# Editing a minibinder against an acyl-CoA thioester hydrolase

The target is an acyl-CoA thioester hydrolase from Sphaerotilaceae.

Target sequence: MVFYANYLKFFERGRTEWLRGLGFSQEALRRDEAAMFVVSDTTVRYLRPARLDDEVVVTVRLAESGKASLVIDQQALRGGEVLAEGRIRIGCVDAQTLRPRRIPPNLLASIGPA

Starting binder, the first baseline: QRAAALYISAEKDGVRQLFAAINSKGEPLRLEYDAERQELLVFDPDGKLLRSFPIEGAKNVEAYQ

Predicted complex (target, then binder):
Amino acid sequence: MVFYANYLKFFERGRTEWLRGLGFSQEALRRDEAAMFVVSDTTVRYLRPARLDDEVVVTVRLAESGKASLVIDQQALRGGEVLAEGRIRIGCVDAQTLRPRRIPPNLLASIGPA
Amino acid sequence: QRAAALYISAEKDGVRQLFAAINSKGEPLRLEYDAERQELLVFDPDGKLLRSFPIEGAKNVEAYQ
Repeated sequence: MVFYANYLKFFERGRTEWLRGLGFSQEALRRDEAAMFVVSDTTVRYLRPARLDDEVVVTVRLAESGKASLVIDQQALRGGEVLAEGRIRIGCVDAQTLRPRRIPPNLLASIGPA
Repeated sequence: QRAAALYISAEKDGVRQLFAAINSKGEPLRLEYDAERQELLVFDPDGKLLRSFPIEGAKNVEAYQ
């Protein structure tokens, strides 16, 4: 199924742009904070098959925020129908050492409560 | 004044959310927010409206590439 692989790809693109819309592009985060996000957990449930000609909206929404990780809920929608759901944990790491670190406080403030 | 909008970001229920649209081939589609109807409009590459999705209660809506 072509859409299954594309869901993960577009979920990832959506998370990157979600951070960019908050003012935290991956490039700026790496340069200015010496930080980056890495995926630690991914769960996807496929609820309805996508048809060959479907147009699908992908959403990005904060589900949980911690000091070192975020949980992001994502959906793939066809009109009002949910085709797939994703729950993804991303962890903040030092961009050079890849060791866990705290999410920059100004990023947490920009995100707001879950 | 806008470039083609691949992403719409909006604040809903106090949380910033992002919306993107894709076709069955995994190609991104263009988006536009209709504030009057509170709908997300999805267009094909030729500019034809394909469908709309309600996103009620959205505010501080931004479009970007």

Every structure and every effect on binding here is a computer prediction, not a measurement.

## The pairing strand and its neighbours

Variant 1. Binder A20 shares a backbone hydrogen bond with target V58, and binder L50 rests against target E55. What do A20S and L50F do?

Prediction: The pair is predicted to be harmful, so the baseline stays. The binder has no reliable placement on the target, which leaves no contacts to show which edit is responsible.

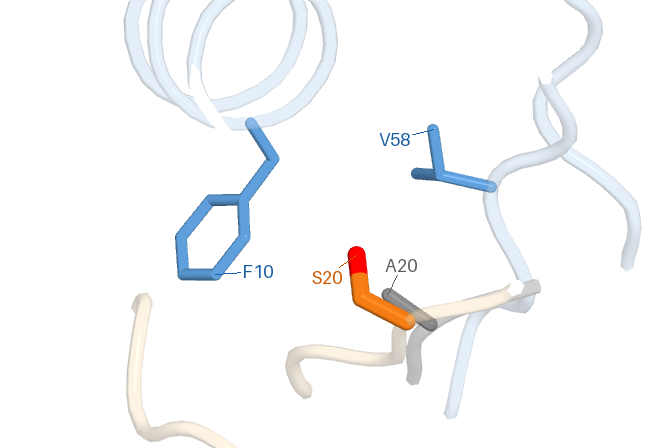
A20S laid onto the baseline's pose near target F10 and V58, with the old side chain gray, the new one orange and target residues blue. Here and below, any dashes link polar atoms that lie close in one sampled model; the text goes by what most predictions agree on, which may be fewer bonds.

Variant 2. Binder Y7 lies against target E17, and binder Q17 against target R61. What follows from Y7H with Q17F?

Prediction: These edits are predicted to be very harmful and are dropped. The modelled complex is too uncertain to suggest a reason.

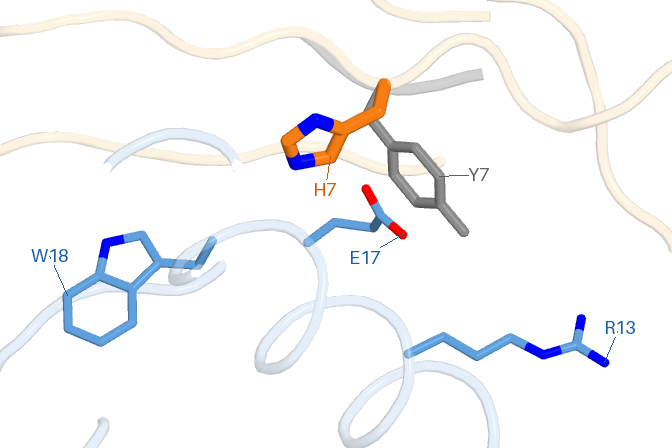
Y7H laid onto the baseline's pose near target R13, E17 and W18.

Variant 3. On the binder's second strand, L18 touches target E17, W18 and V60, while the backbones of L18 and A20 pair with target V60 and V58. How do L18F and A20F fare?

Prediction: Together they are predicted to be helpful, and both enter the baseline. The backbone pairing survives. F18 keeps its side chain on target W18, and F20 reaches target R13, G14 and E17. Glycine leaves room on a helix surface, so the F20 ring plausibly fills space that alanine cannot, though neither edit is tested alone.

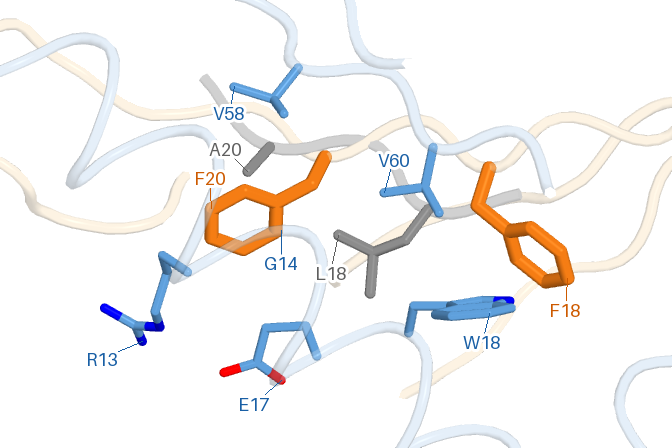
L18F and A20F with target R13, G14, E17, W18, V58 and V60.

Variant 4. Binder A21 only grazes target V56 and V57, while F53, on the binder's fifth strand, covers target V57, L77, G79 and G80. What is the effect of A21L with F53L?

Prediction: This variant is predicted to be very harmful and is set aside. L21 meets target E55 and V57, but L53 hardly reaches the patch the ring covered. Either lost packing at 53 or added bulk at 21 could be the cause.

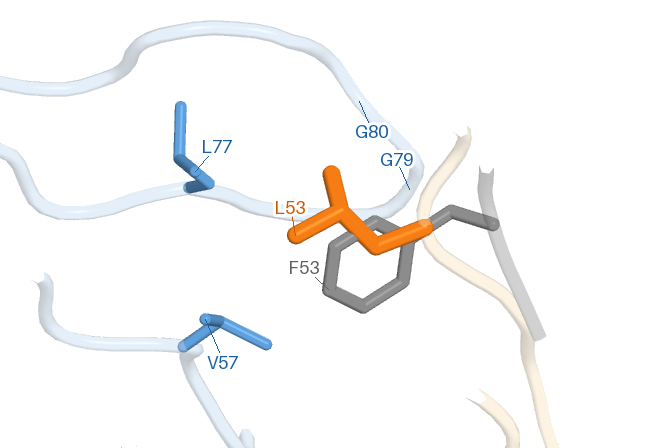
F53L with target V57, L77, G79 and G80.

Variant 5. Binder Y7 contacts target E17, and binder A21 sits at the fringe of target V56 and V57. What about Y7N with A21M?

Prediction: The combination is predicted to be very harmful, and the baseline holds. No dependable binding arrangement emerges. Position 21 may lack room for a longer side chain, but there are no contacts to check this against.

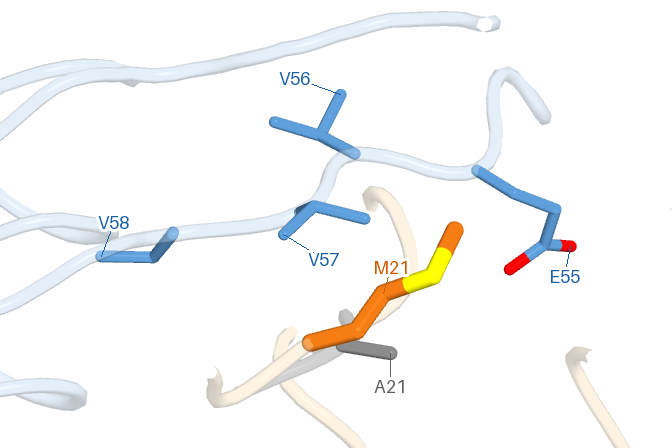
A21M with target E55, V56, V57 and V58.

Variant 6. Binder F18 leans on target W18 and pairs with the backbone of target V60, and binder F19 lies across target V57 and T59. What do F18V and F19R do?

Prediction: They are predicted to be very harmful, and neither is kept. Both new residues retain the old partners, although binder F20 loses target E17. Touching the same residues need not mean fitting as well: valine offers less surface, and arginine brings a charge to an uncharged patch.

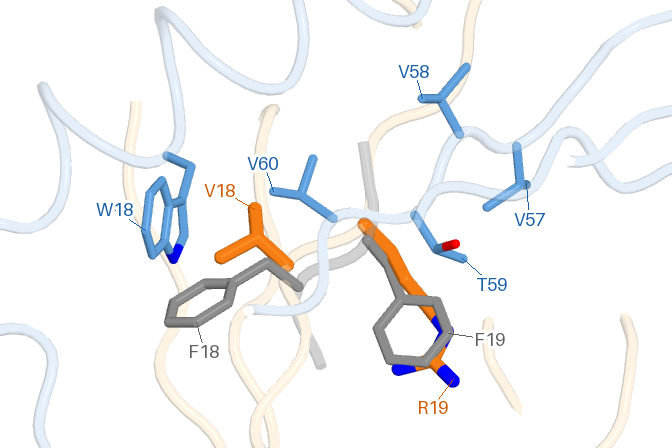
F18V and F19R with target W18, V57, T59 and V60.

## The ends of the strand and the adjoining loop

Variant 7. Binder V15 touches target R61. In the loop beyond the strand, binder S24 touches target D53 and hydrogen-bonds to the backbones of target L52 and D54. How do V15K and S24P fare?

Prediction: The pair is predicted to be helpful and joins the baseline. P24 gives up those hydrogen bonds and nestles against target D53 and D54, while binder R51 gains a salt bridge to target D54. K15 stays against target R61 despite their like charges. Proline may steady the loop in a useful shape, but its share of the gain is unknown.

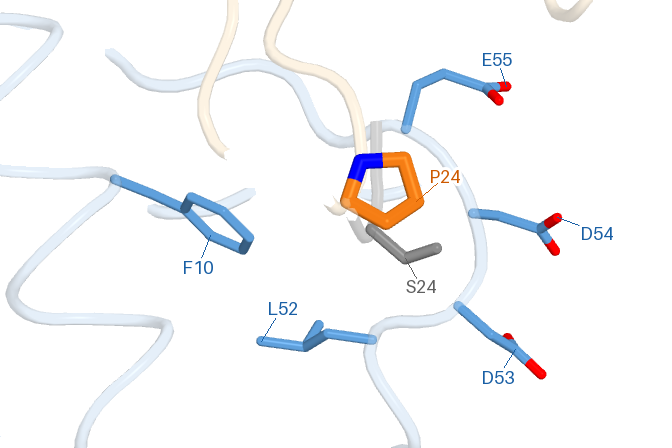
S24P with target F10, L52, D53, D54 and E55.

Variant 8. Binder A21 skims target V56 and V57, and binder N23 skims target F10 and E55. What happens with A21D and N23T?

Prediction: These edits are predicted to be very harmful and are discarded. T23 forms a backbone hydrogen bond to target R13, but binder G26 and P28 lose their hold on that arginine. D21 sits against target E55, so repulsion between the acids is a likely contributor, along with the disturbed loop.

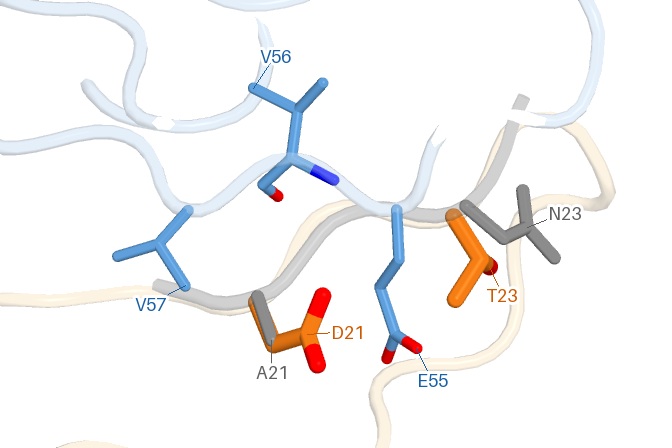
A21D and N23T with target E55, V56 and V57.

Variant 9. Binder Q17 rests on target R61, and binder F18 on target W18. What is the effect of Q17N with F18N?

Prediction: The change is predicted to be harmless, with no clear gain, so the baseline stays. N17 touches target T59, N18 still meets target W18, and each adds a hydrogen bond to the backbone of target V60. Polar bonds along the strand edge may make up for the missing ring.

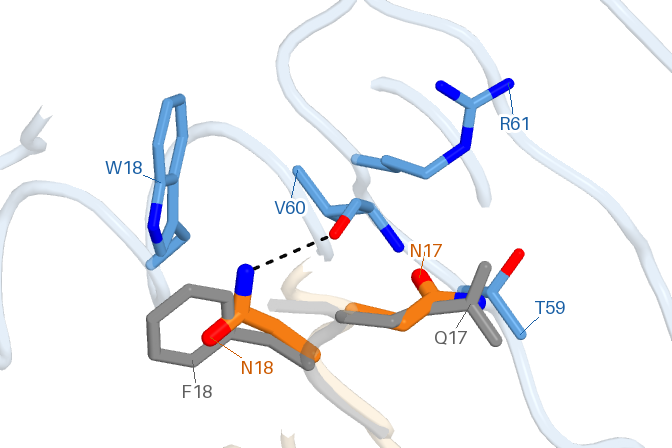
F18N and Q17N with target W18, T59, V60 and R61.

Variant 10. Binder F20 now sits among target G14, E17, W18 and V60, and binder P28 touches target R13. What do F20I and P28W do?

Prediction: This pair is predicted to be very harmful and is not kept. W28 spans target R13 and E17, but the I20 side chain reaches only target G14, and binder R51 loses its salt bridge to target D54. A shorter, branched residue probably fills the space beside the helix less well, though the bulky tryptophan may also matter.

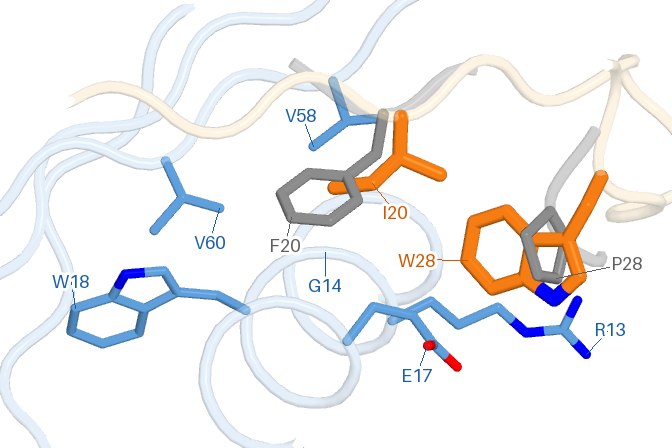
F20I and P28W with target R13, G14, E17, W18 and V60.

Variant 11. Binder R16 has little contact with target V60 and R61, while binder I22 fits against target F10, R13 and V58. How do R16F and I22V fare?

Prediction: They are predicted to be very harmful, leaving the baseline unchanged. F16 remains at the margin. V22 keeps the backbone bond to target V56 and touches target F10 and V56, but no longer target R13 or V58. The smaller side chain may loosen this packing.

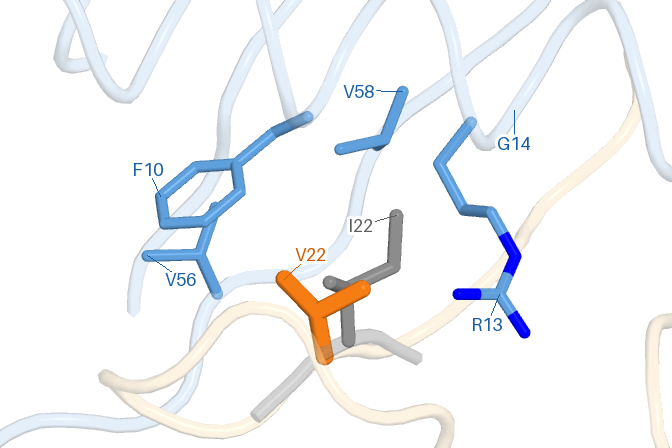
I22V with target F10, R13, G14, V56 and V58.

## The outer strands and the central contacts

Variant 12. Binder Y7 now touches target G21, binder Q17 touches target R61, and binder A35 lies in a loop with no lasting target contact. What follows from Y7N, Q17F and A35E?

Prediction: The set is predicted to be very harmful and is dropped. N7 only brushes target E17, F17 stays on target R61, and E35 finds no partner. Binder F18 gains target E17 and V60, while binder F20 trades target W18 and V60 for target R13. These shifts do not explain so large a loss.

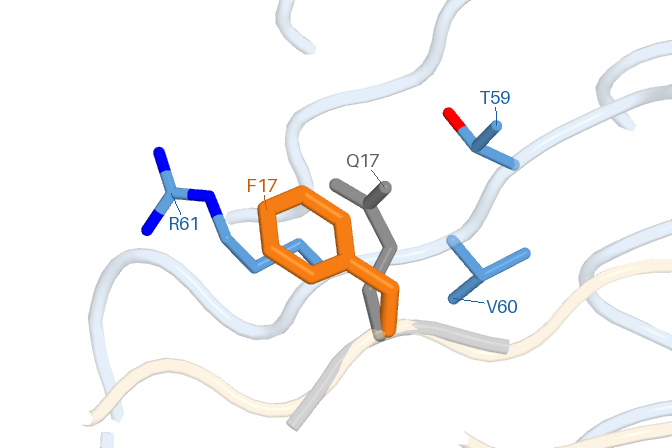
Q17F with target T59, V60 and R61.

Variant 13. R30, Q38 and E39, on the binder's third and fourth strands, make no consistent contact with the target. What do R30T, Q38N and E39R do?

Prediction: The edits are predicted to be harmless but are not carried forward. The new residues also stay clear of the target, which probably explains the tolerance.

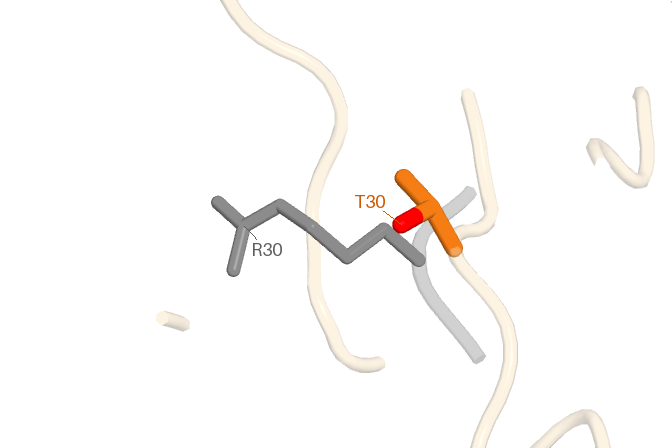
R30T, with no target residue near enough to draw.

Variant 14. Binder I22 contacts target F10, R13 and V58, binder P24 contacts target D53 and D54, and binder P28 contacts target R13. What about I22V, P24I and P28D?

Prediction: Together they are predicted to be harmful, so the baseline stands. D28 forms a salt bridge with target R13, and I24 touches target L52 and bonds to the backbone of target D54. However, the V22 side chain meets only target F10, and binder R51 loses its bridge to target D54. Thinner packing and a loop loosened by removing prolines may outweigh the new charge pair.

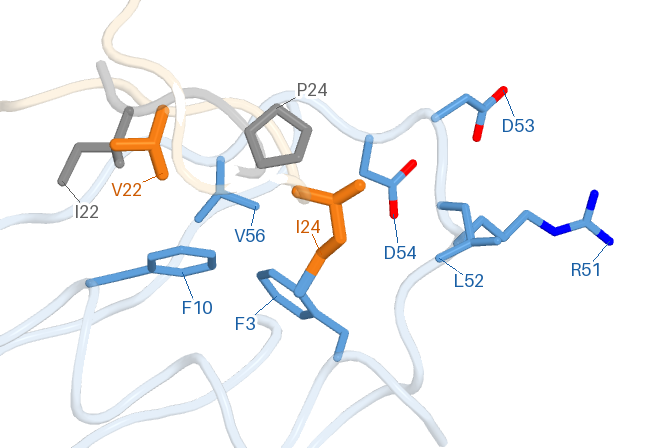
P24I and I22V with target F3, F10, L52, D53, D54 and V56.

Variant 15. Binder F18 lies against target W18, and binder A21 is just within reach of target V56 and V57. How do F18V and A21E fare?

Prediction: This variant is predicted to be very harmful and is set aside. Its placement is too uncertain to read contacts from. The result echoes variants 6 and 8, so valine at 18 and an acid at 21 are both suspects.

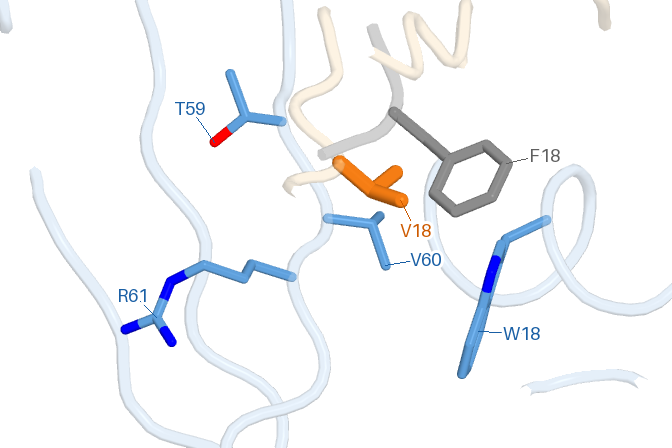
F18V laid onto the baseline's pose near target W18, T59, V60 and R61.

Variant 16. On the binder's first strand, Y7 touches target G21 and K12 has no regular target partner. Binder Q17 rests on target R61. What is the effect of Y7N, K12I and Q17F?

Prediction: The set is predicted to be helpful and becomes part of the baseline. F17 lies against target R61, N7 grazes target E17 and R20, and I12 stays off the target. Binder F18 and F20 shift as in variant 12, which shares Y7N and Q17F. The opposite outcomes therefore trace to having K12I rather than A35E. Contacts do not explain this, although an effect on the binder's own fold is possible, since isoleucine suits strands.

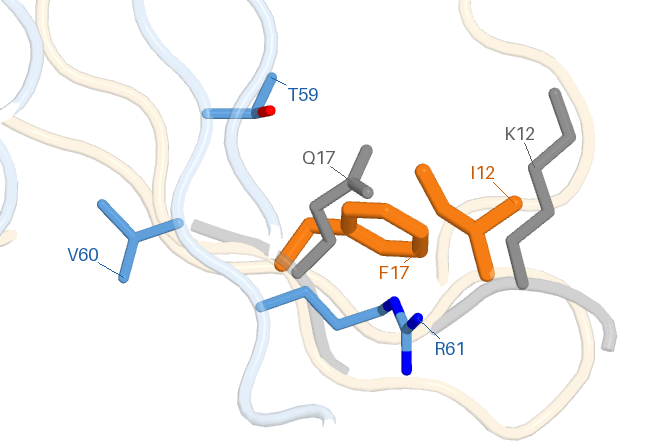
Q17F and K12I with target T59, V60 and R61.

Variant 17. Binder N7 makes only glancing contact with target E17 and R20, as does binder R16 with target V60 and R61. What do N7Y and R16K do?

Prediction: They are predicted to be harmful and are not kept. Y7 touches target G21 and hydrogen-bonds to its backbone, and K16 remains peripheral. Meanwhile, binder F18 loses packing against target E17 and V60, and binder F20 against target V58. A gain at the rim may come at the expense of the central fit.

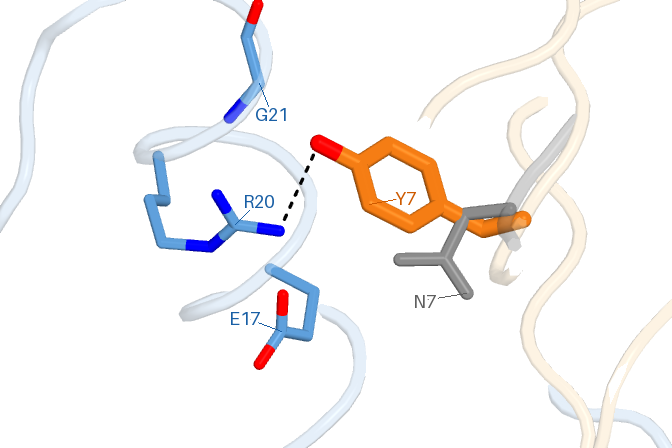
N7Y with target E17, R20 and G21.

Variant 18. Binder L50 touches target E55, and binder F53 covers target V57, L77, G79 and G80. What happens with L50A and F53K?

Prediction: This pair is predicted to be harmless, and the baseline stays as it is. A50 still meets target E55, K53 lies along target L77 and G79, and binder R51 gains a hydrogen bond to the backbone of target E55. Lysine's long carbon chain may replace part of the ring's packing, which casts more suspicion on A21L in variant 4.

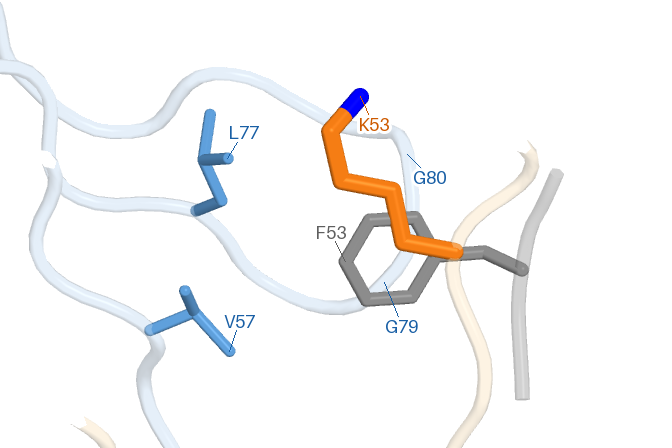
F53K with target V57, L77, G79 and G80.

Variant 19. Binder K15 sits against target R61, binder F20 contacts target R13, G14, E17 and V58, and binder L31 brushes target V57. How do K15E, F20M and L31Y fare?

Prediction: The combination is predicted to be very harmful and is dropped. E15 makes a salt bridge with target R61, and Y31 a hydrogen bond to target E55. M20 keeps the helix contacts but loses side-chain contact with target V58, and binder G26 loses its bond to target R13. Flexible methionine may fill the site less firmly than a ring, though the edits cannot be separated.

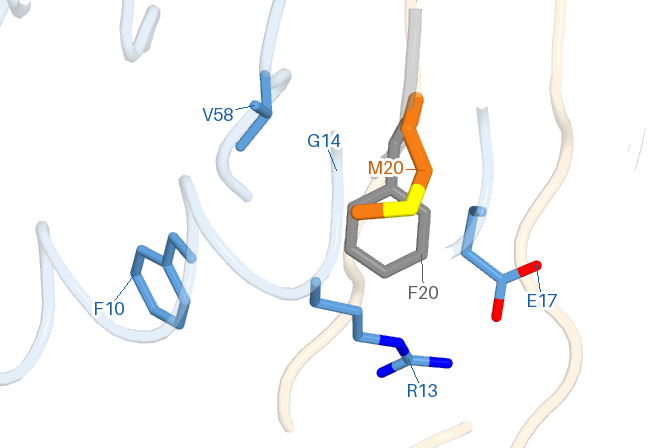
F20M with target F10, R13, G14, E17 and V58.

## The whole interface

The best design is variant 16, which carries Y7N, K12I, V15K, Q17F, L18F, A20F and S24P. Its interface is confidently modelled and is predicted to be far better than the starting one.

Final sequence: QRAAALNISAEIDGKRFFFFAINPKGEPLRLEYDAERQELLVFDPDGKLLRSFPIEGAKNVEAYQ

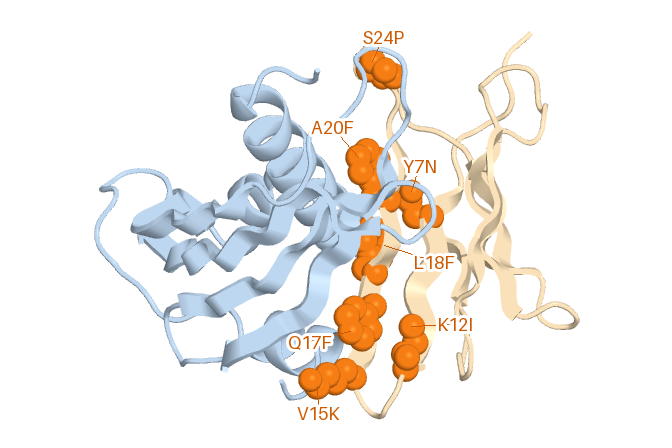
The final complex, with the target pale blue, the binder pale orange and side chains that differ from the start shown as orange spheres.

The predictions favor a binder strand whose backbone at positions 18, 20 and 22 pairs with target V60, V58 and V56, and whose side chains fill the space beside the target helix. Because edits always come in groups, preferences at single positions are inferences. Phenylalanine is favored at 20, over target G14, and isoleucine at 22, against target F10. Position 18, beside target W18, suits phenylalanine, although asparagine is tolerated alongside binder N17.

Around this core, the favored design places F19 on target V57 and T59, F17 and K15 on target R61, and P24 on the target loop from L52 to D54. Binder R51 supplies a positive charge for target E55. Position 53 covers target L77 and G79 with a ring or, alongside L50A, with lysine.

The predictions disfavor variants with bulky or acidic replacements for binder A21, valine at 18 or 22, arginine at 19, or serine, isoleucine or methionine at 20. They also favor preserving the central packing over adding salt bridges or hydrogen bonds at the rim.